# Side-chain swaps in a minibinder against a streptococcal diguanylate cyclase

A surface that mixes charged and nonpolar side chains poses two problems for a binder, which must cover the nonpolar groups without stranding the charges away from water or a partner. The site considered here, on a diguanylate cyclase from Streptococcus, was of this kind, with tyrosine, isoleucine and proline set among acidic and basic residues. All structures were computed, and every change in binding was a prediction, not a measurement.

Target sequence, possibly a single domain of the protein: MTTAISIIGQGKMGQALARHFEQAGISVQILGREQEVVQGKFVVFAVPYEDMISLIYPNQEHFTDKIIIDISNPLDYKTKKSLLALDESVSLKLASQFPDLTFIKAFNTTFTSSRVIATESPLVMIAGDSSSAKEKLITLLNQSHFKTIDMGNLDRSRDLEAFARVQLSLLEAGHIKPLKSFAL

Starting binder, 72 residues: SEEERLFREFLEENPDYLEDAGEKQLRSFLRAGRGIRESGRPLPPELKEEAEGYLKLYDDFEEFVARKRRER

This is the structural model for those sequences.
């Protein structure tokens, strides 16, 4: 069995993502910070932004043949405000810092918490500058019950991070069910 | 862990670090600074400004640890 996705991060979100992918028939590997071989073509960092820096910066050559998936939502949960400037996103920052690596923004709006457990057809909105990388991800997900929408270039990751902030407000106002993944 | 205990003590002596970040986030900054300092890799211009903050935190903490070890 060939691992499709390697998840770096063993906290609640990392474990929940592994469960979601396995339930979709996608083979996953969960890793911590130790020196383990990253087996998947797709790499998900389920860790804070600064820990992504600490893991990537010293080990950039380990990721040159990988597609890195940014699932993060940089927001203050009390104020619902972004932790970043309006013209920034985590994905754009990483891509500018590591121009030889491939980044896709995906899943940040699909699984809004580690407690999400049910949906019929979860929707994955995808942004990235590599058409071939996005096609590979879409092909993987189309083998499952995931629905995908290609949102365009990586600069659209600002819109996806903003959408996640709207989702949080709707959730807290009682207009979104907390245990359902995002779907249309 | 001993590092987590020492880092907490460091923050007690240097409370200004807590004005804009919590301890968890500061530990992530510390790990980033360590990675940058210890790897010896060229620093991309796009990371330079934020790395200065990570590196200052890391260097300050390493000085604190060195002082504590001399006091043992």
């Amino acid at each position: 069995m060939t691992t499709a996705i390697s998840i770096i991060g063993q906290g609640k979100m990392g474990q929940a993502l592994a469960r979601h992918f396995e339930q979709a028939g996608i083979s996953v590997q969960i890793l911590g910070r130790e020196q383990e071989v990253v087996q998947g073509k797709f790499v998900v960092f389920a860790v804070p932004y600064e820990d992504m820096i600490s893991l990537i910066y010293p080990n950039q050559e380990h990721f040159t043949d990988k597609i890195i998936i940014d699932i993060s939502n940089p927001l203050d949960y009390k104020t619902k405000k972004s932790l970043l400037a309006l013209d920034e996103s985590v994905s754009l920052k990483l891509a500018s810092q590591f121009p030889d690596l491939t980044f896709i923004k995906a899943f940040n709006t699909t699984f809004t918490s580690s407690r999400v457990i049910a949906t019929e057809s979860p929707l994955v909105m995808i942004a990235g500058d590599s058409s071939s990388a996005k096609e590979k991800l879409i092909t993987l997900l189309n083998q499952s019950h995931f629905k995908t929408i290609d949102m365009g270039n990586l600069d659209r990751s600002r819109d996806l991070e903003a959408f996640a902030r709207v989702q949080l407000s709707l959730l807290e106002a009682g207009h979104i069910k907390p245990l359902k993944s995002f779907a249309l | 862990s001993e590092e987590e205990r020492l880092f907490r003590e460091f923050l007690e002596e240097n409370p200004d670090y807590l004005e804009d970040a919590g301890e968890k986030q500061l530990r992530s900054f510390l790990r980033a600074g360590r990675g940058i300092r210890e790897s010896g890799r060229p620093l991309p211009p796009e990371l330079k400004e934020e790395a200065e903050g990570y590196l200052k935190l890391y260097d300050d903490f390493e000085e604190f640890v060195a002082r504590k070890r001399r006091e043992r």

The binder met the target with helix 3, helix 4 and the loop between them. Each round applied one or two swaps to the best design so far, termed the template.

## Helices 3 and 4 and their connecting loop

In round 1, the predicted change in binding for E50->F was a large decrease. Binder E50, on helix 4, had rested against target Y49, hydrogen-bonded to Y49 and Q97, and formed a salt bridge with K93. The variant could not be placed reliably on the target, probably because a phenyl ring supplies none of those polar bonds. The starting design remained the template.

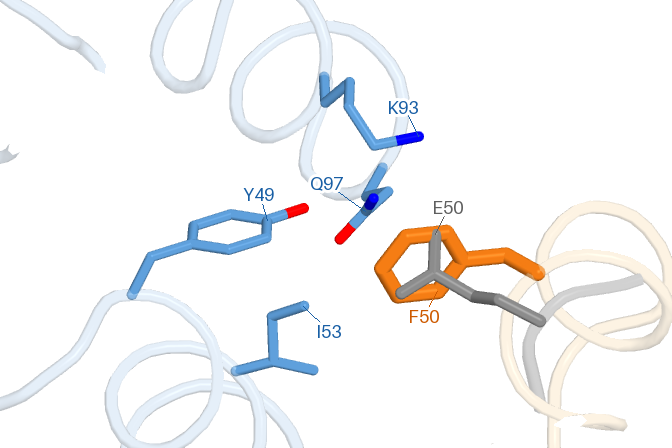
Binder swap E50->F beside target Y49, K93 and Q97, with the old side chain in gray, the new one in orange and target residues in blue. Here and below, any dashes link polar atoms that lie close in one sampled model; some don't hold up in repeat predictions, and the text doesn't count them.

In round 2, the binder bearing A32->K and L43->M was predicted to underperform the template by a wide margin. A32, on helix 3, had sat against target I53, and loop residue L43 against target Y57. No dependable binding mode emerged. Forcing a long, charged lysine against an isoleucine was a plausible cause, but the effects of the two swaps were not separated.

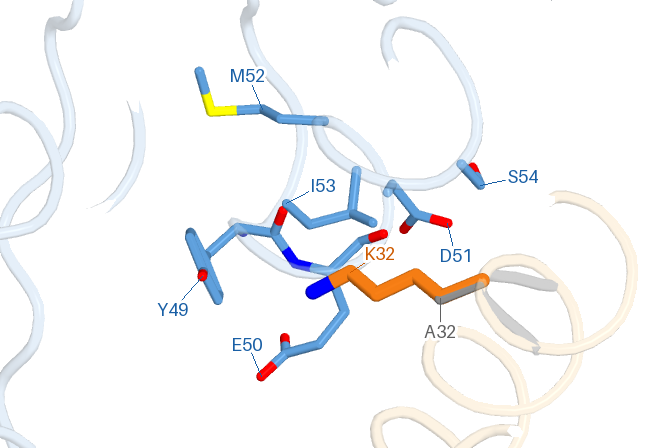
Binder swap A32->K, laid onto the earlier design's pose, near target E50, I53 and S54.

In round 3, the binder was altered by G35->L. Its modelled grip on the target was thereby greatly loosened. G35, on helix 3, had only grazed target Y57 and P58, and the leucine variant had no well-defined position on the target. Any space above the glycine was probably too shallow for a large branched side chain.

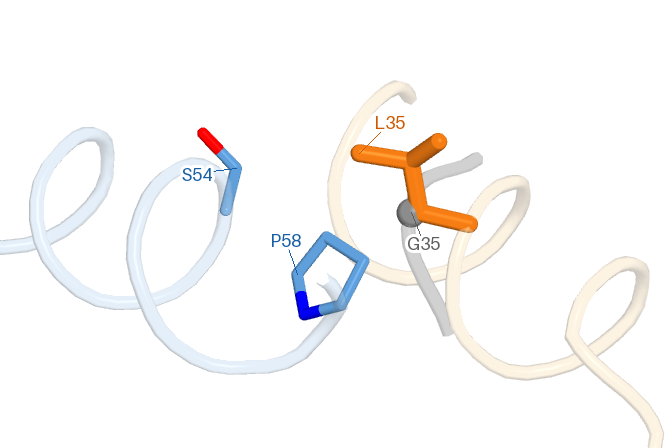
Binder swap G35->L beside target S54 and P58.

Round 4 paired Q25->R with E50->Q, and predicted binding decreased. Q25, on helix 3, had brushed target E50, whereas arginine formed a salt bridge with it and reached target L83. At binder position 50, glutamine kept the contacts with target Y49 and Q97 but met K93 through a hydrogen bond instead of a salt bridge. The lost charge pair may have been worth more than the new one, although neither swap was tested alone.

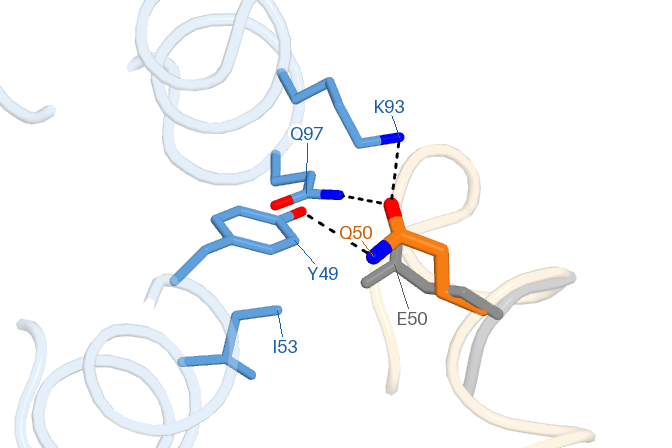
Binder swap E50->Q beside target Y49, K93 and Q97.

In round 5, the binder bearing E46->A was predicted to outperform the template. Both side chains at this helix 4 position lay against target S96 and Q97, so the contacts did not explain the gain. Alanine favors helices, and it may also have avoided the cost of partly burying a carboxylate that had no salt bridge to the target. The swap was carried forward.

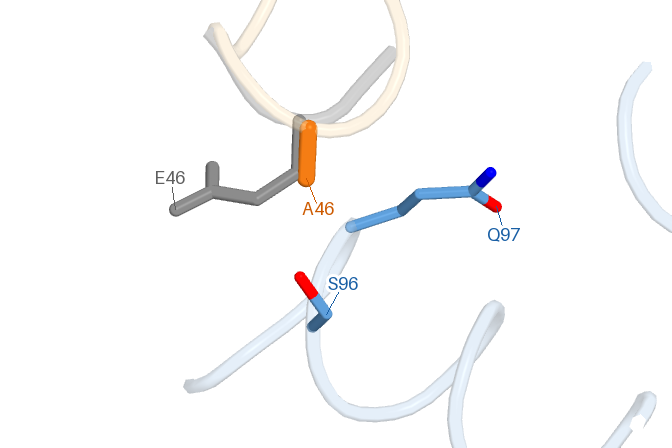
Binder swap E46->A beside target S96 and Q97.

In round 6, the binder was altered by R31->Y and G35->L, which sharply loosened its predicted hold. R31, on helix 3, had formed a salt bridge with target D51 and lain alongside target R33 despite their like charges. The variant gave no trustworthy complex. Tyrosine could not supply the positive charge, but leucine at position 35 had already been disruptive alone, so the tyrosine's share was unknown.

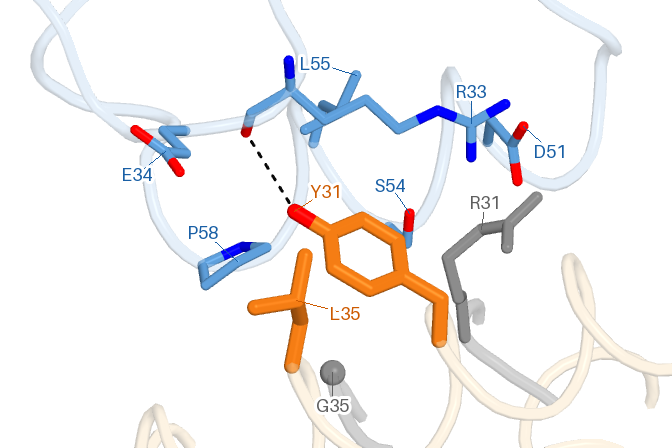
Binder swaps R31->Y and G35->L near target R33, D51, S54 and P58.

For F29->Q with L43->I, in round 7, the computed change in binding was an increase. Glutamine, on helix 3, kept the contact that phenylalanine had made with target E50, and binder Q25 gained a hydrogen bond to that same glutamate. In the loop, isoleucine touched target Y57 more lightly than leucine had. An amide was plausibly a better neighbor for a carboxylate than a phenyl ring, but the gain could be assigned only to the pair. Both swaps entered the template.

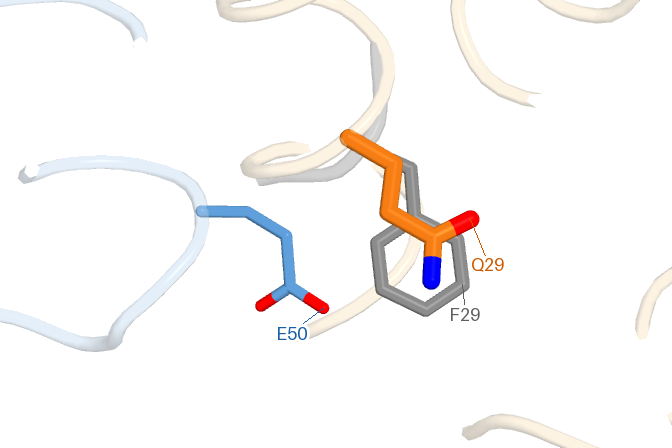
Binder swap F29->Q beside target E50.

## Along helix 3

In round 8, the binder bearing K24->E was predicted to perform like the template. Neither side chain made a lasting contact with the target, which probably explained why even a charge reversal mattered so little. K24 was retained.

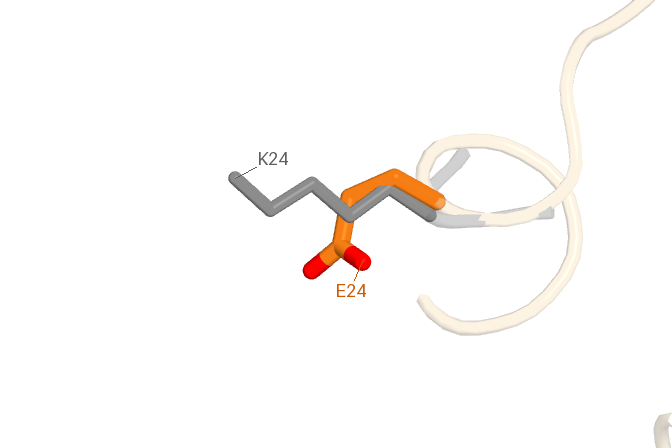
Binder swap K24->E, with no target residue close enough to be drawn.

In round 9, the binder was altered by R31->Q. Its modelled grip was thereby loosened considerably. Glutamine lost both the salt bridge to target D51 and the contact with target R33, and merely skimmed target S54. Any relief from separating two arginines was apparently outweighed by the loss of R31's reach and charge pairing.

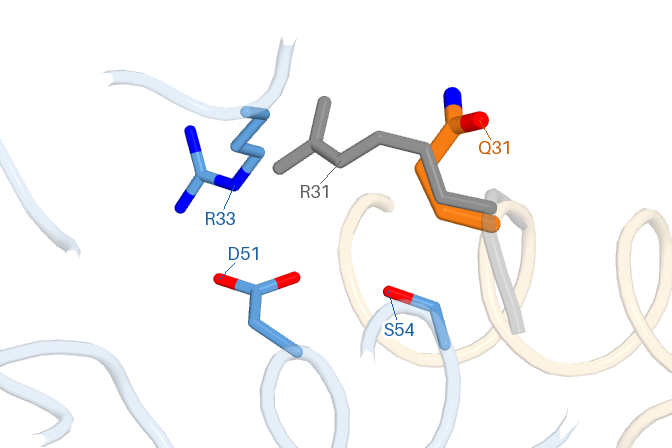
Binder swap R31->Q beside target R33, D51 and S54.

For G35->A, in round 10, predicted binding increased. Glycine had made only glancing contact with target Y57, whereas alanine settled against target S54 and P58. A methyl group seemed to fill a space that had been too small for leucine, and replacing a flexible glycine may also have steadied the helix. This variant became the template.

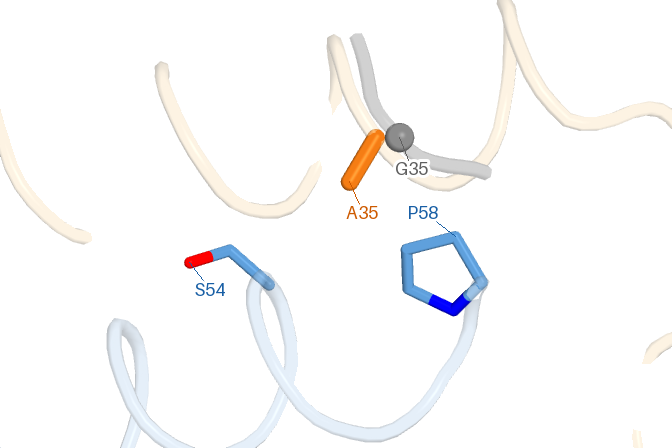
Binder swap G35->A beside target S54 and P58.

## The end of helix 3 and the loop

In round 11, the binder bearing S39->I and I43->W was predicted to fall far short of the template. S39 had rested on target P58, and I43 had lain at the edge of target Y57. The variant could not be positioned with confidence, so its contacts were unknown. Added bulk at either position may have disturbed the loop, through which binder R41 and P42 hydrogen-bonded to target Y57.

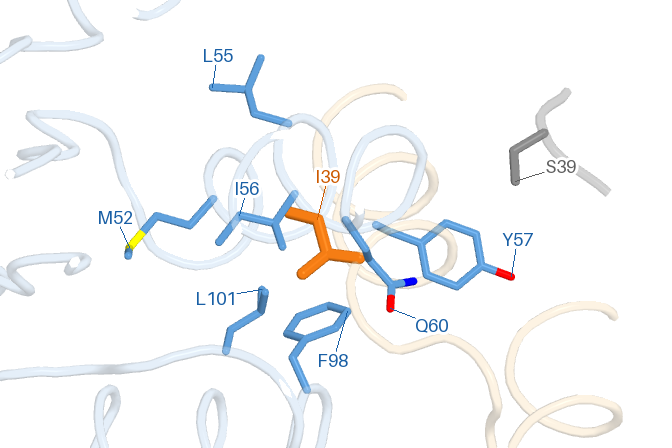
Binder swap S39->I, laid onto the earlier design's pose, near target I56, Y57 and Q60.

## The target-facing sides of both helices

In round 12, the binder was altered by A32->I, and its computed hold on the target weakened. Alanine had contacted target I53, while isoleucine also reached target E50 and S54. Elsewhere, binder R41 gained a hydrogen bond to the backbone of target P58. However, binder R31 no longer lay against target R33, binder L47 left target I53, and binder E50 lost its hydrogen bond to target Y49. The larger side chain appeared to win its own contacts by displacing others.

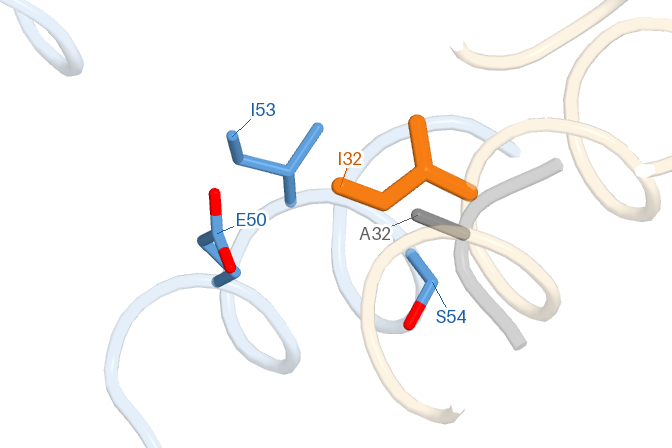
Binder swap A32->I beside target E50, I53 and S54.

For A32->S, in round 13, the predicted change in binding was a decrease. Serine still lay against target I53, and binder R41 again gained the bond to the target P58 backbone, so the contacts offered no clear cause. A hydroxyl may have been costly to bury beside isoleucine, and serine is also less favorable than alanine in a helix.

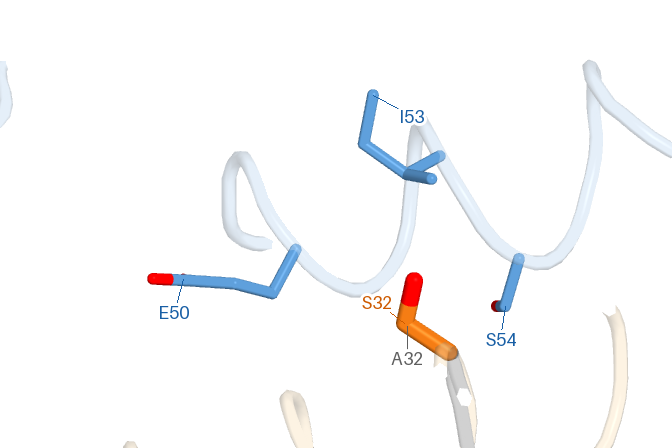
Binder swap A32->S beside target E50, I53 and S54.

In round 14, the binder bearing A32->L and Y54->E was predicted to underperform the template severely. Leucine spread across target E50, I53 and S54, as isoleucine had. On helix 4, binder Y54 had leaned on target E50, and its replacement brought two negative charges together. Binder P44 also lost contact with target Q97. Crowding and repulsion may both have contributed, in unknown proportions.

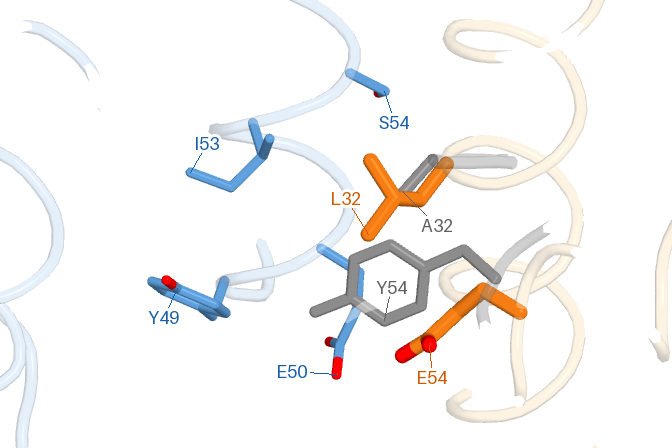
Binder swaps A32->L and Y54->E near target Y49, E50, I53 and S54.

In round 15, the binder was altered by R31->W and A46->E. Its predicted grip was thereby loosened. Tryptophan stayed against target R33 but gave up the salt bridge to target D51. Glutamate at position 46 still contacted target S96 and Q97, but reversed the favorable swap of round 5. Either change could have accounted for the decline, which came despite a new hydrogen bond from binder R41 to the target P58 backbone. The template was unchanged.

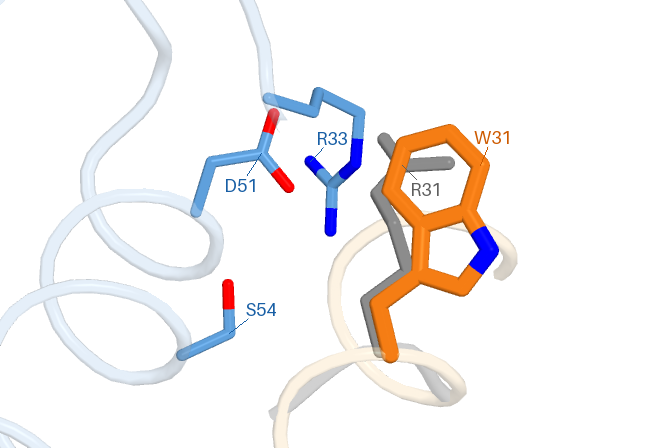
Binder swap R31->W beside target R33, D51 and S54.

## The interface as a whole

The best design was the template established in round 10, carrying F29->Q, G35->A, L43->I and E46->A. It was predicted to bind far better than the starting design, and its interface was modelled with confidence.

Final binder sequence: SEEERLFREFLEENPDYLEDAGEKQLRSQLRAGRAIRESGRPIPPALKEEAEGYLKLYDDFEEFVARKRRER

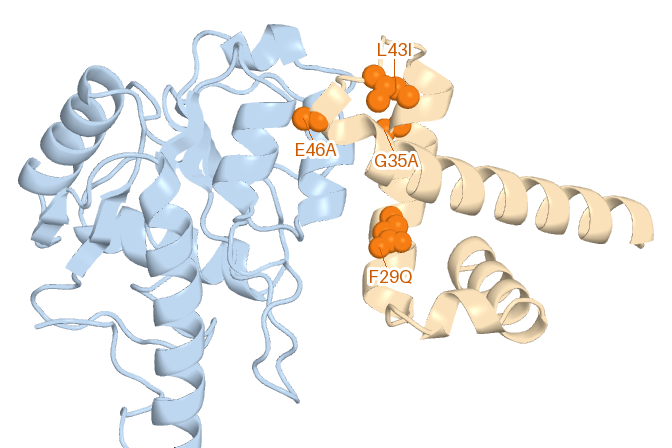
The whole final complex, with the target in pale blue, the binder in pale orange and the side chains that differ from the start as orange spheres.

The predictions favored a binder with a complementary charge on each helix: arginine at position 31 for target D51, and glutamate at position 50 for target K93, with hydrogen bonds to Y49 and Q97. Between them, binder I36, P44 and L47 covered target Y57, while R41 and P42 hydrogen-bonded to it and R41 paired with target E61. These residues were never varied, nor was binder S28, which hydrogen-bonded to target D51, so their value was inferred from contacts alone.

Where the helices approached the target closely, the predictions favored alanine, at binder position 32 against target I53, at 35 against S54 and P58, and at 46 against S96 and Q97. Around target E50, the preferred design offered the neutral, polar side chains Q25, Q29 and Y54, although Q29 was supported only in combination with I43.

The changes to avoid were bulk at binder positions 32 and 35, serine at 32, and loss of the charge at 31 or 50. Paired swaps argued more tentatively against an acid at 54 and larger side chains at 39 and 43. Additional contacts did not by themselves improve predicted binding, which was best served by side chains that fitted the available space and left the existing charge pairs intact.